Mutating a nanobody against a DUF4398 domain-containing protein

The starting design was a 116-residue nanobody that could not be placed with confidence anywhere on its target, a DUF4398 domain-containing protein from Myxococcota. All structures and binding effects described here came from computation, not from measurement.

Target sequence, possibly a single domain of the protein: MPRRHRHRSFLPLVLVALAAAGCAKGPNKNDLYMEGMQIEGDAERGPCKLHYAEGQDAAALSGDQVATCLLRTKEALAKYDEAAAAGLDDVDFQKVRARAKERVERLEAMVAQVRKMERGME

Starting nanobody: EVQLVESGGGLVQAGGSLGLSCSASGLSVGFSTNGWYRQAPGKQREFVARILFLGTTKYADTVKGRFTISRDNAKNTVYLQMNSLKPEDTAVYYCSSININGQEYWGQGTLVTVSS

A model of the two together, with the target as the first chain:
Amino acid sequence: MPRRHRHRSFLPLVLVALAAAGCAKGPNKNDLYMEGMQIEGDAERGPCKLHYAEGQDAAALSGDQVATCLLRTKEALAKYDEAAAAGLDDVDFQKVRARAKERVERLEAMVAQVRKMERGME
Amino acid sequence: EVQLVESGGGLVQAGGSLGLSCSASGLSVGFSTNGWYRQAPGKQREFVARILFLGTTKYADTVKGRFTISRDNAKNTVYLQMNSLKPEDTAVYYCSSININGQEYWGQGTLVTVSS
């Protein structure tokens, strides 16, 4: 969301304010959403790519991928959270953000379960 | 049915290198904890290396820095790279896999002989 500066009078104060603020352009809410979707899409083609285990009907995430997939999904969610803070709230965005949050929670739960199992093997 | 098949064993001179492979079927190495063990003649089977479900590696002190465990999920294969080999490394090497349910599987072994 761009910030507006309003100055009544001027020249030196406006130039100082514009120089301090006007060269900084943060991404707007739609740019943040698009950035999150790019991160999530790249993750789905890379570290979050599902693989079929032999003898299984459903694809799954291998153990080597889990930490990186979780990291990239959290990065996408952070972008969605920034977009929401900047005012994005349409129904499709809310569904995308909610799905990313659920994925993070599921991956964190899986890591915790696997850590518990691995402690039993030490 | 699960099968683990080791390969790559043979005769090598001390100071040399050798790579072992463990090809799996009936399970996926990316969904298990995988390990290498060895048994020298007249001795008990001993731990060599392990790669845990999340990719953390563990090594016996006697091989640390010389041996490296890895896996290739696409080829469904576990590897043991052995460098700076010593006569004391002579043994039958076995791969193992433990699935998330705790079921353990073993290969039939491959012989490594390190001559001086």

Residues are numbered sequentially along each chain, not by an antibody scheme. CDR1, CDR2 and CDR3 are the nanobody's binding loops. Each mutant was made from the running best, initially the starting design.

1. The L52I mutant was expected to bind the target less avidly than the running best. This CDR2 mutation moved the side chain's branch closer to the backbone. Neither design had a reliable placement, so no contacts explained the result, and L52 stayed.

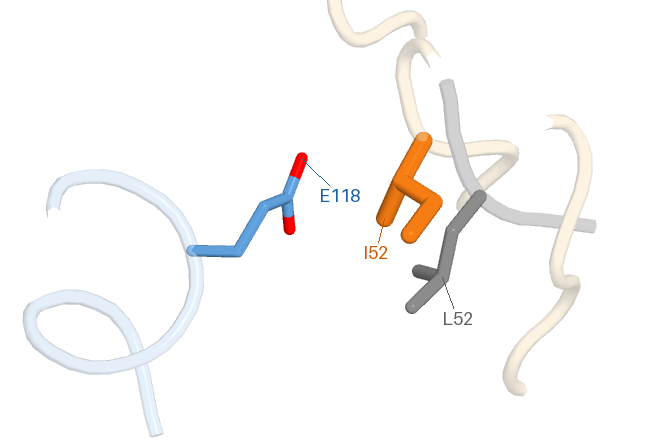
L52I near target E118, with the old side chain gray, the new one orange and target residues blue. Dashes in these pictures mark polar contacts in a single prediction; the text follows the consensus of the predictions, so the two can differ.

2. Introduced into the binder, G30S and I100L gave a predicted affinity that was compromised. They added a small polar side chain to CDR1 and reshaped a hydrophobic one in CDR3. The binding mode remained uncertain, and the pair was dropped.

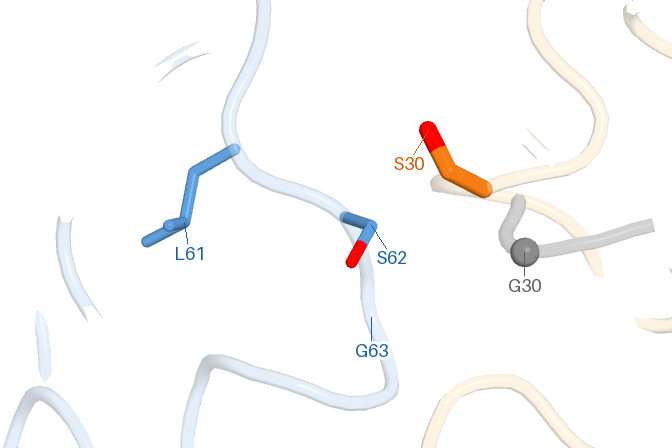
G30S near target L61, S62 and G63.

3. The modelled affinity of the mutant carrying T33M and L52N was lower than that of the running best. CDR1 gained a long nonpolar side chain while CDR2 traded one for an amide. With no dependable interface to inspect, the cause stayed unknown, and neither was kept.

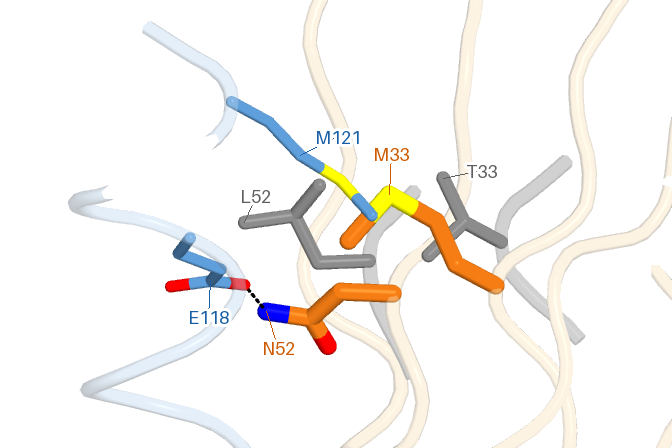
T33M and L52N with target E118 and M121.

4. G30S alone weakened predicted binding to the target. The serine was therefore unfavorable even without I100L. CDR1 may have needed glycine's small size or backbone freedom, although no trustworthy complex was available to confirm this. G30 stayed.

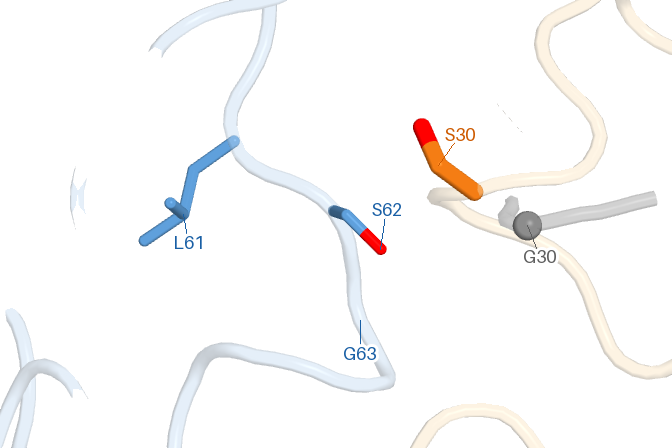
G30S beside target L61, S62 and G63.

5. When L27Y was applied, binding was predicted to persist about unchanged. An aromatic ring with a hydroxyl at this CDR1 position left the nanobody's placement unresolved, and the starting design remained the running best.

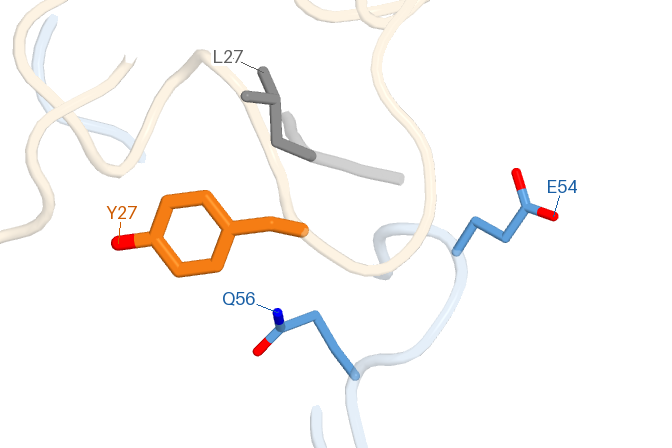
L27Y near target E54 and Q56.

6. With F53N engineered into the binder, the target was expected to find it a looser partner. A large hydrophobic ring in CDR2 became a small polar amide. Loss of nonpolar surface was a possible cause, but neither design offered reliable contacts. The mutation was discarded.

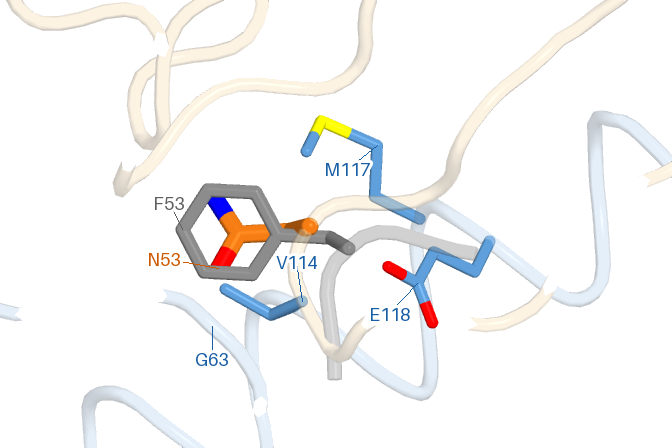
F53N with target G63, V114, M117 and E118.

7. The G26A mutant was predicted to bind much as the running best did. Adding a methyl group to CDR1 did not settle how the nanobody sat, and G26 was retained.

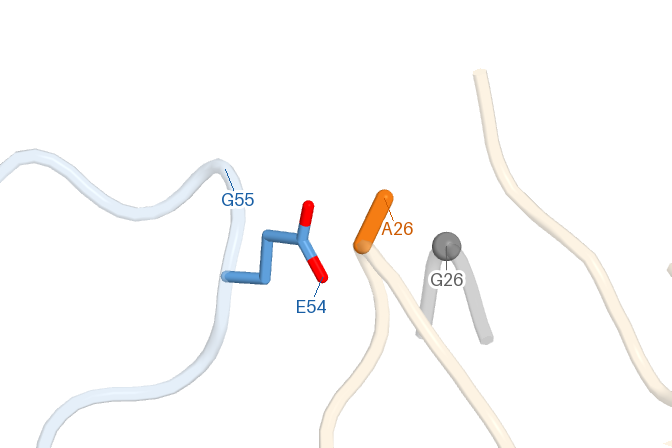
G26A near target E54 and G55.

8. Introduced into CDR2, F53I gave an improved computed affinity. For the first time, the nanobody took up a well-defined position. I53 lay against V114, M117 and E118 on a target helix and made a backbone hydrogen bond to E118. Since asparagine had fared worse than phenylalanine, the site seemed to favor a hydrophobic side chain, with compact isoleucine fitting better than a ring. This mutant became the running best.

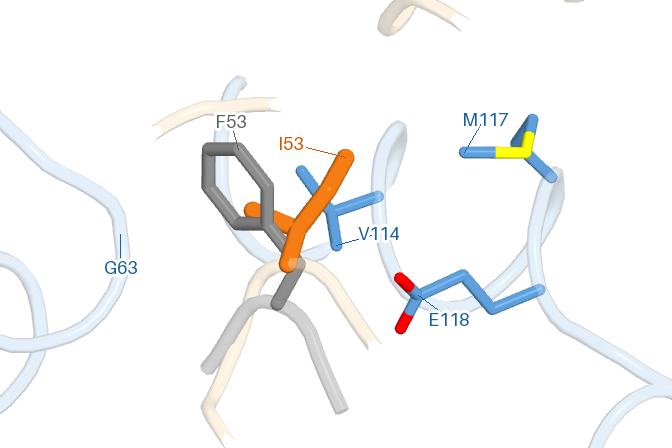
F53I with target G63, V114, M117 and E118.

9. The modelled affinity of the mutant carrying L54M and I100L was higher than that of the running best. In CDR2, L54 had touched target V114, whereas M54 also reached V66 and V111. In CDR3, L100 preserved isoleucine's contacts with target Q113 and V114, including a backbone hydrogen bond to Q113. Flexible methionine fitting among the valines was a plausible explanation, but the mutations were not separated here. Both were carried forward.

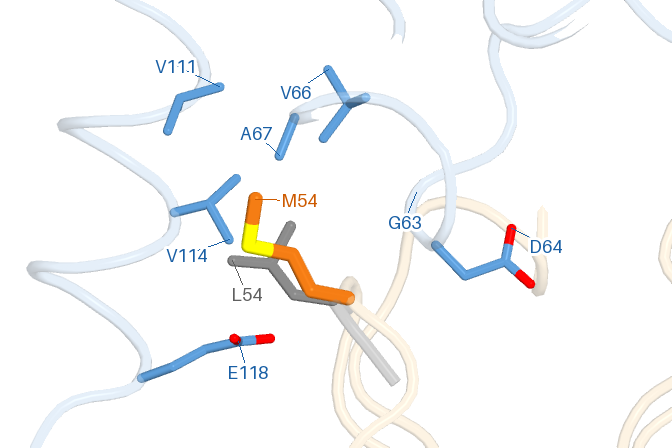
L54M with target residues including V66, V111 and V114.

10. L100V left predicted binding essentially unchanged. The shorter valine kept its contact and backbone hydrogen bond with target Q113 but no longer reached V114, and binder F31 lost touch with target S62. Those contacts appeared dispensable. The running best kept L100.

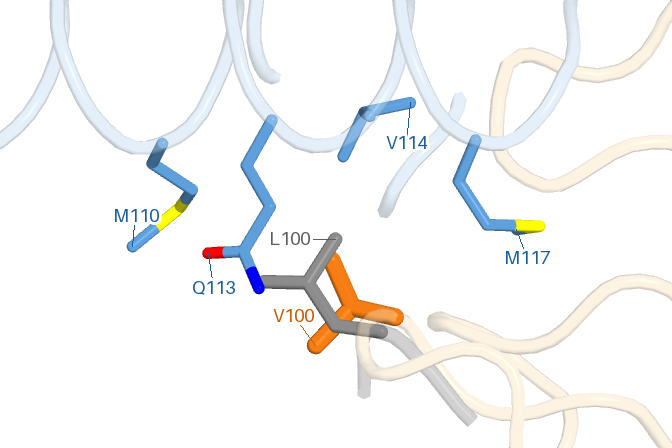
L100V with target M110, Q113, V114 and M117.

11. When S28P was applied, binding was predicted to strengthen. In CDR1, serine had only grazed the target loop residues Q56 and A60, while proline rested against both. Its ring may have supplied nonpolar surface and steadied CDR1. Elsewhere, binder framework residue N73 gained a hydrogen bond to target S62, while hydrogen bonds from binder T33 to target E118 and between the backbones of binder A74 and target E54 were lost. S28P joined the running best.

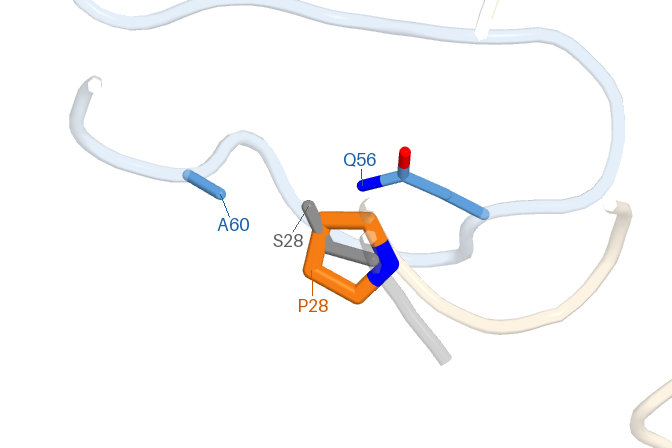
S28P beside target Q56 and A60.

12. With P28D engineered into the binder, the target was expected to find it a looser partner. Aspartate only brushed target A53, Q56 and A60, suggesting that, like serine, it could not match proline's close fit. Binder L27 gained a backbone hydrogen bond to target Q56, and target E118 gained a hydrogen bond from binder T33 and contact with binder I53, but these apparently did not compensate. P28 stayed.

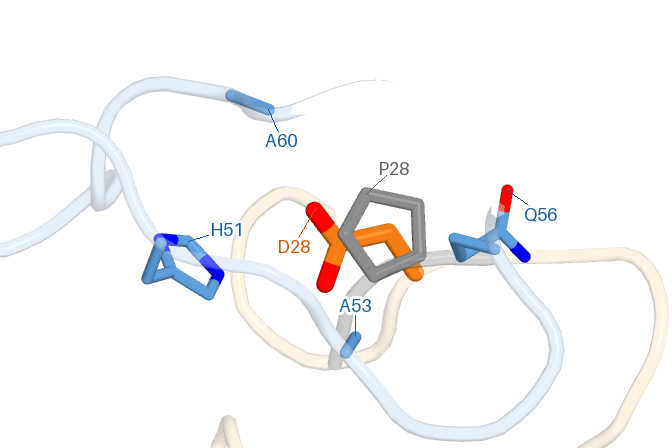
P28D with target H51, A53, Q56 and A60.

13. The mutant combining I53M and M54L was expected to bind far less avidly than the running best. M53 still met target V114 and M117 but lacked the hydrogen bond that by now joined the backbones of binder I53 and target D64. L54 kept target V114 but exchanged V66 for R115. Binder F31 also lost target L61, and binder L100 lost target V114. Both new residues were hydrophobic, so shape probably mattered, though neither could be blamed alone. Both were rejected.

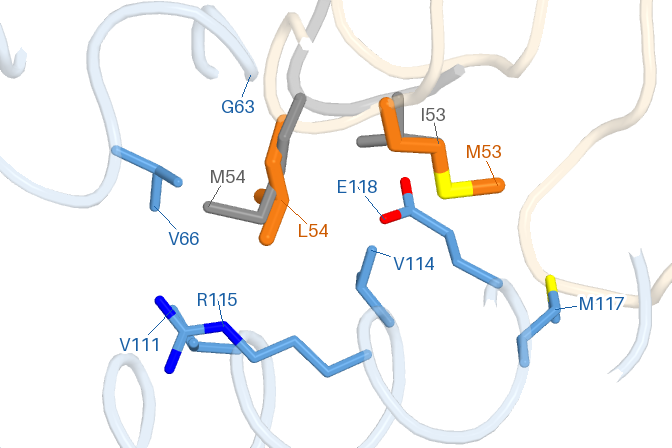
I53M and M54L with target residues including V66, V114, R115 and M117.

14. Introduced into CDR2, G55V gave a compromised predicted affinity. Valine pressed against target D64, which glycine had scarcely reached, and contacts shifted widely. Binder T33 gained a hydrogen bond to target E118, and binder R50 and I53 gained contact with target M121 and E118, respectively. However, binder P28, F31 and L52 parted from target A60, L61 and M121, respectively. The added bulk may have nudged the nanobody out of a better fit, and G55 was retained.

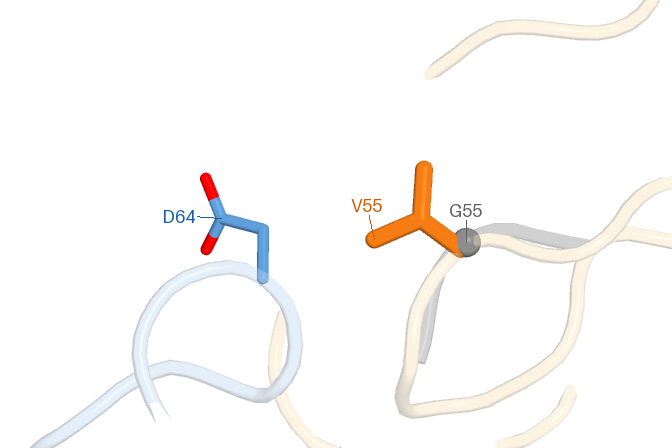
G55V beside target D64.

15. The L100F mutant's modelled affinity was about the same as that of the running best. The ring kept contact with target Q113 and V114 and extended to M110, but the backbone hydrogen bond to Q113 disappeared. Binder I53 also lost target M117, and binder N76 lost target A53. Gains and losses may have cancelled, and L100 stayed.

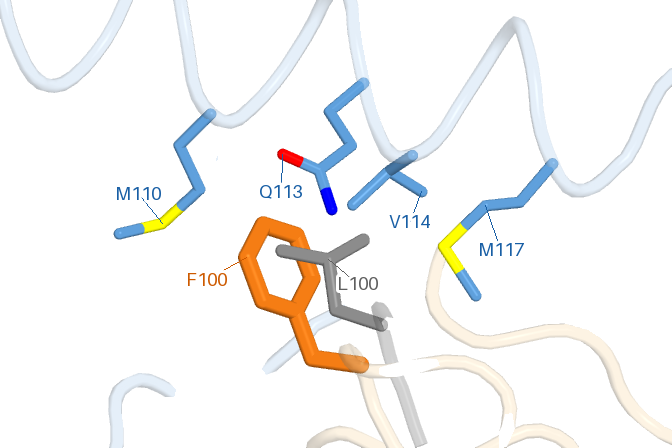
L100F with target M110, Q113, V114 and M117.

16. F31V and I53L together greatly weakened predicted binding, and the nanobody no longer had a reliable placement. F31 in CDR1 had spanned target loop residues L61, S62 and G63 and helical residues V66, M110 and V114. I53 had linked target D64 with V114, M117 and E118. Shrinking one side chain and moving the branch of the other probably disrupted this central patch, although their shares were unknown. Neither was kept.

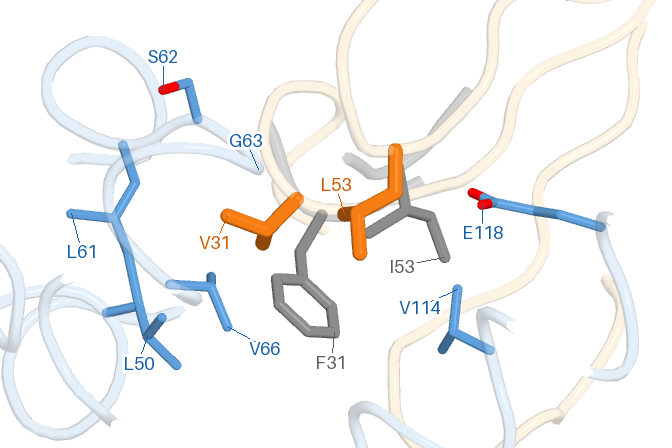
F31V and I53L with target residues including L61, V66, V114 and E118.

17. When G26A was applied to the current running best, binding was predicted to persist about unchanged. Glycine's backbone had hydrogen-bonded to that of target G55, and alanine's bonded to that of neighboring E54 instead. One backbone bond apparently served as well as the other. G26 stayed.

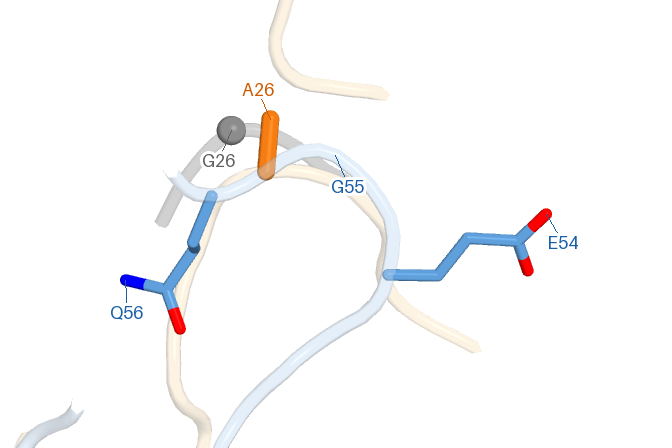
G26A with target E54, G55 and Q56.

18. With M54D engineered into the binder, the target was expected to find it a far looser partner. Methionine had nestled against target V66 and V114 and made a backbone hydrogen bond to E118, whereas the mutant had no well-defined binding mode. A negative charge would probably be costly to bury among valines and close to acidic E118. M54 was retained.

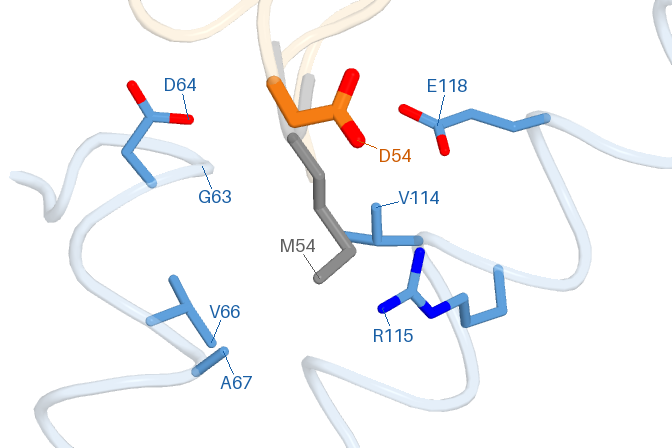
M54D with target residues including D64, V66, V114 and E118.

19. The F31P mutant was predicted to bind far less avidly than the running best. It removed the ring that had contacted target L61, S62, G63, V66, M110 and V114, and the nanobody's position became uncertain. Proline, like valine, was probably too small to fill that space, and it may also have distorted CDR1. F31 stayed.

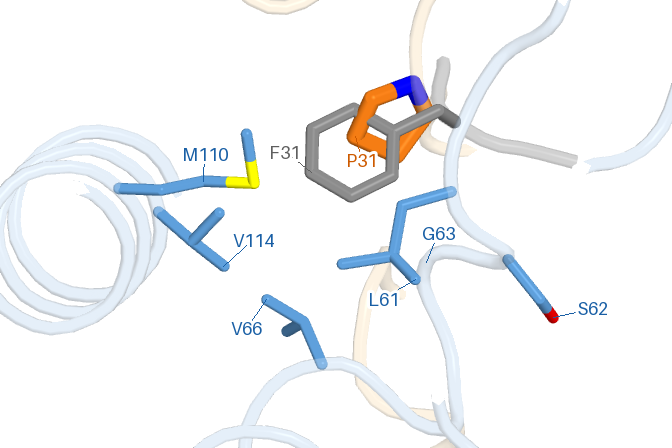
F31P with target L61, S62, G63, V66, M110 and V114.

The overall best was mutant 11, which carried S28P, F53I, L54M and I100L. It was predicted to bind far better than the starting design, through a confidently modelled interface.

Final nanobody: EVQLVESGGGLVQAGGSLGLSCSASGLPVGFSTNGWYRQAPGKQREFVARILIMGTTKYADTVKGRFTISRDNAKNTVYLQMNSLKPEDTAVYYCSSINLNGQEYWGQGTLVTVSS

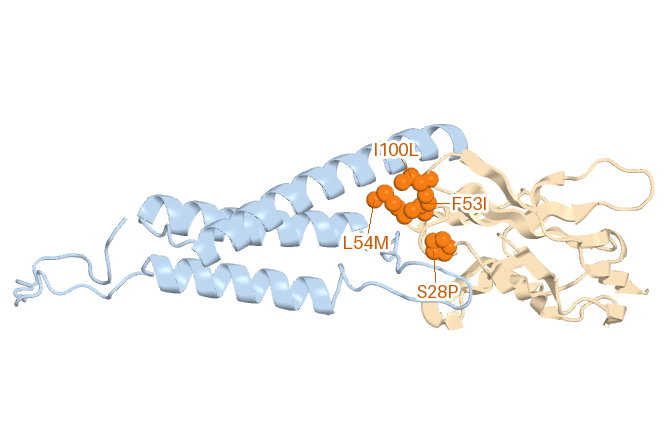
The whole final complex, with the target pale blue, the binder pale orange and side chains that differ from the start as orange spheres.

For this target, the predictions favored a binder that covered the hydrophobic patch around target V66, M110, V114 and M117 with well-fitted nonpolar side chains. Binder positions 31, 53 and 54 formed that core, with a large aromatic ring preferred at 31, compact isoleucine at 53 and flexible methionine at 54. Proline at binder position 28 suited the target loop at Q56 and A60. Binder position 100 was more permissive, accepting leucine, valine or phenylalanine, and position 26 accepted glycine or alanine.

Around the core, binder G26, G30 and I53 paired their backbones with those of target G55, G63 and D64. Binder L52 lay against target E118, M121 and E122, flanked by binder R50 and K58, while framework N73 and N76 met target S62 and A53. The predictions favored keeping leucine at 52 and glycine at 30 and 55, although positions 30 and 52 were tested only before the placement was clear. They disfavored aspartate at 28 or 54, asparagine at 53, loss of the ring at 31, and even a conservative hydrophobic exchange at 53 and 54 together.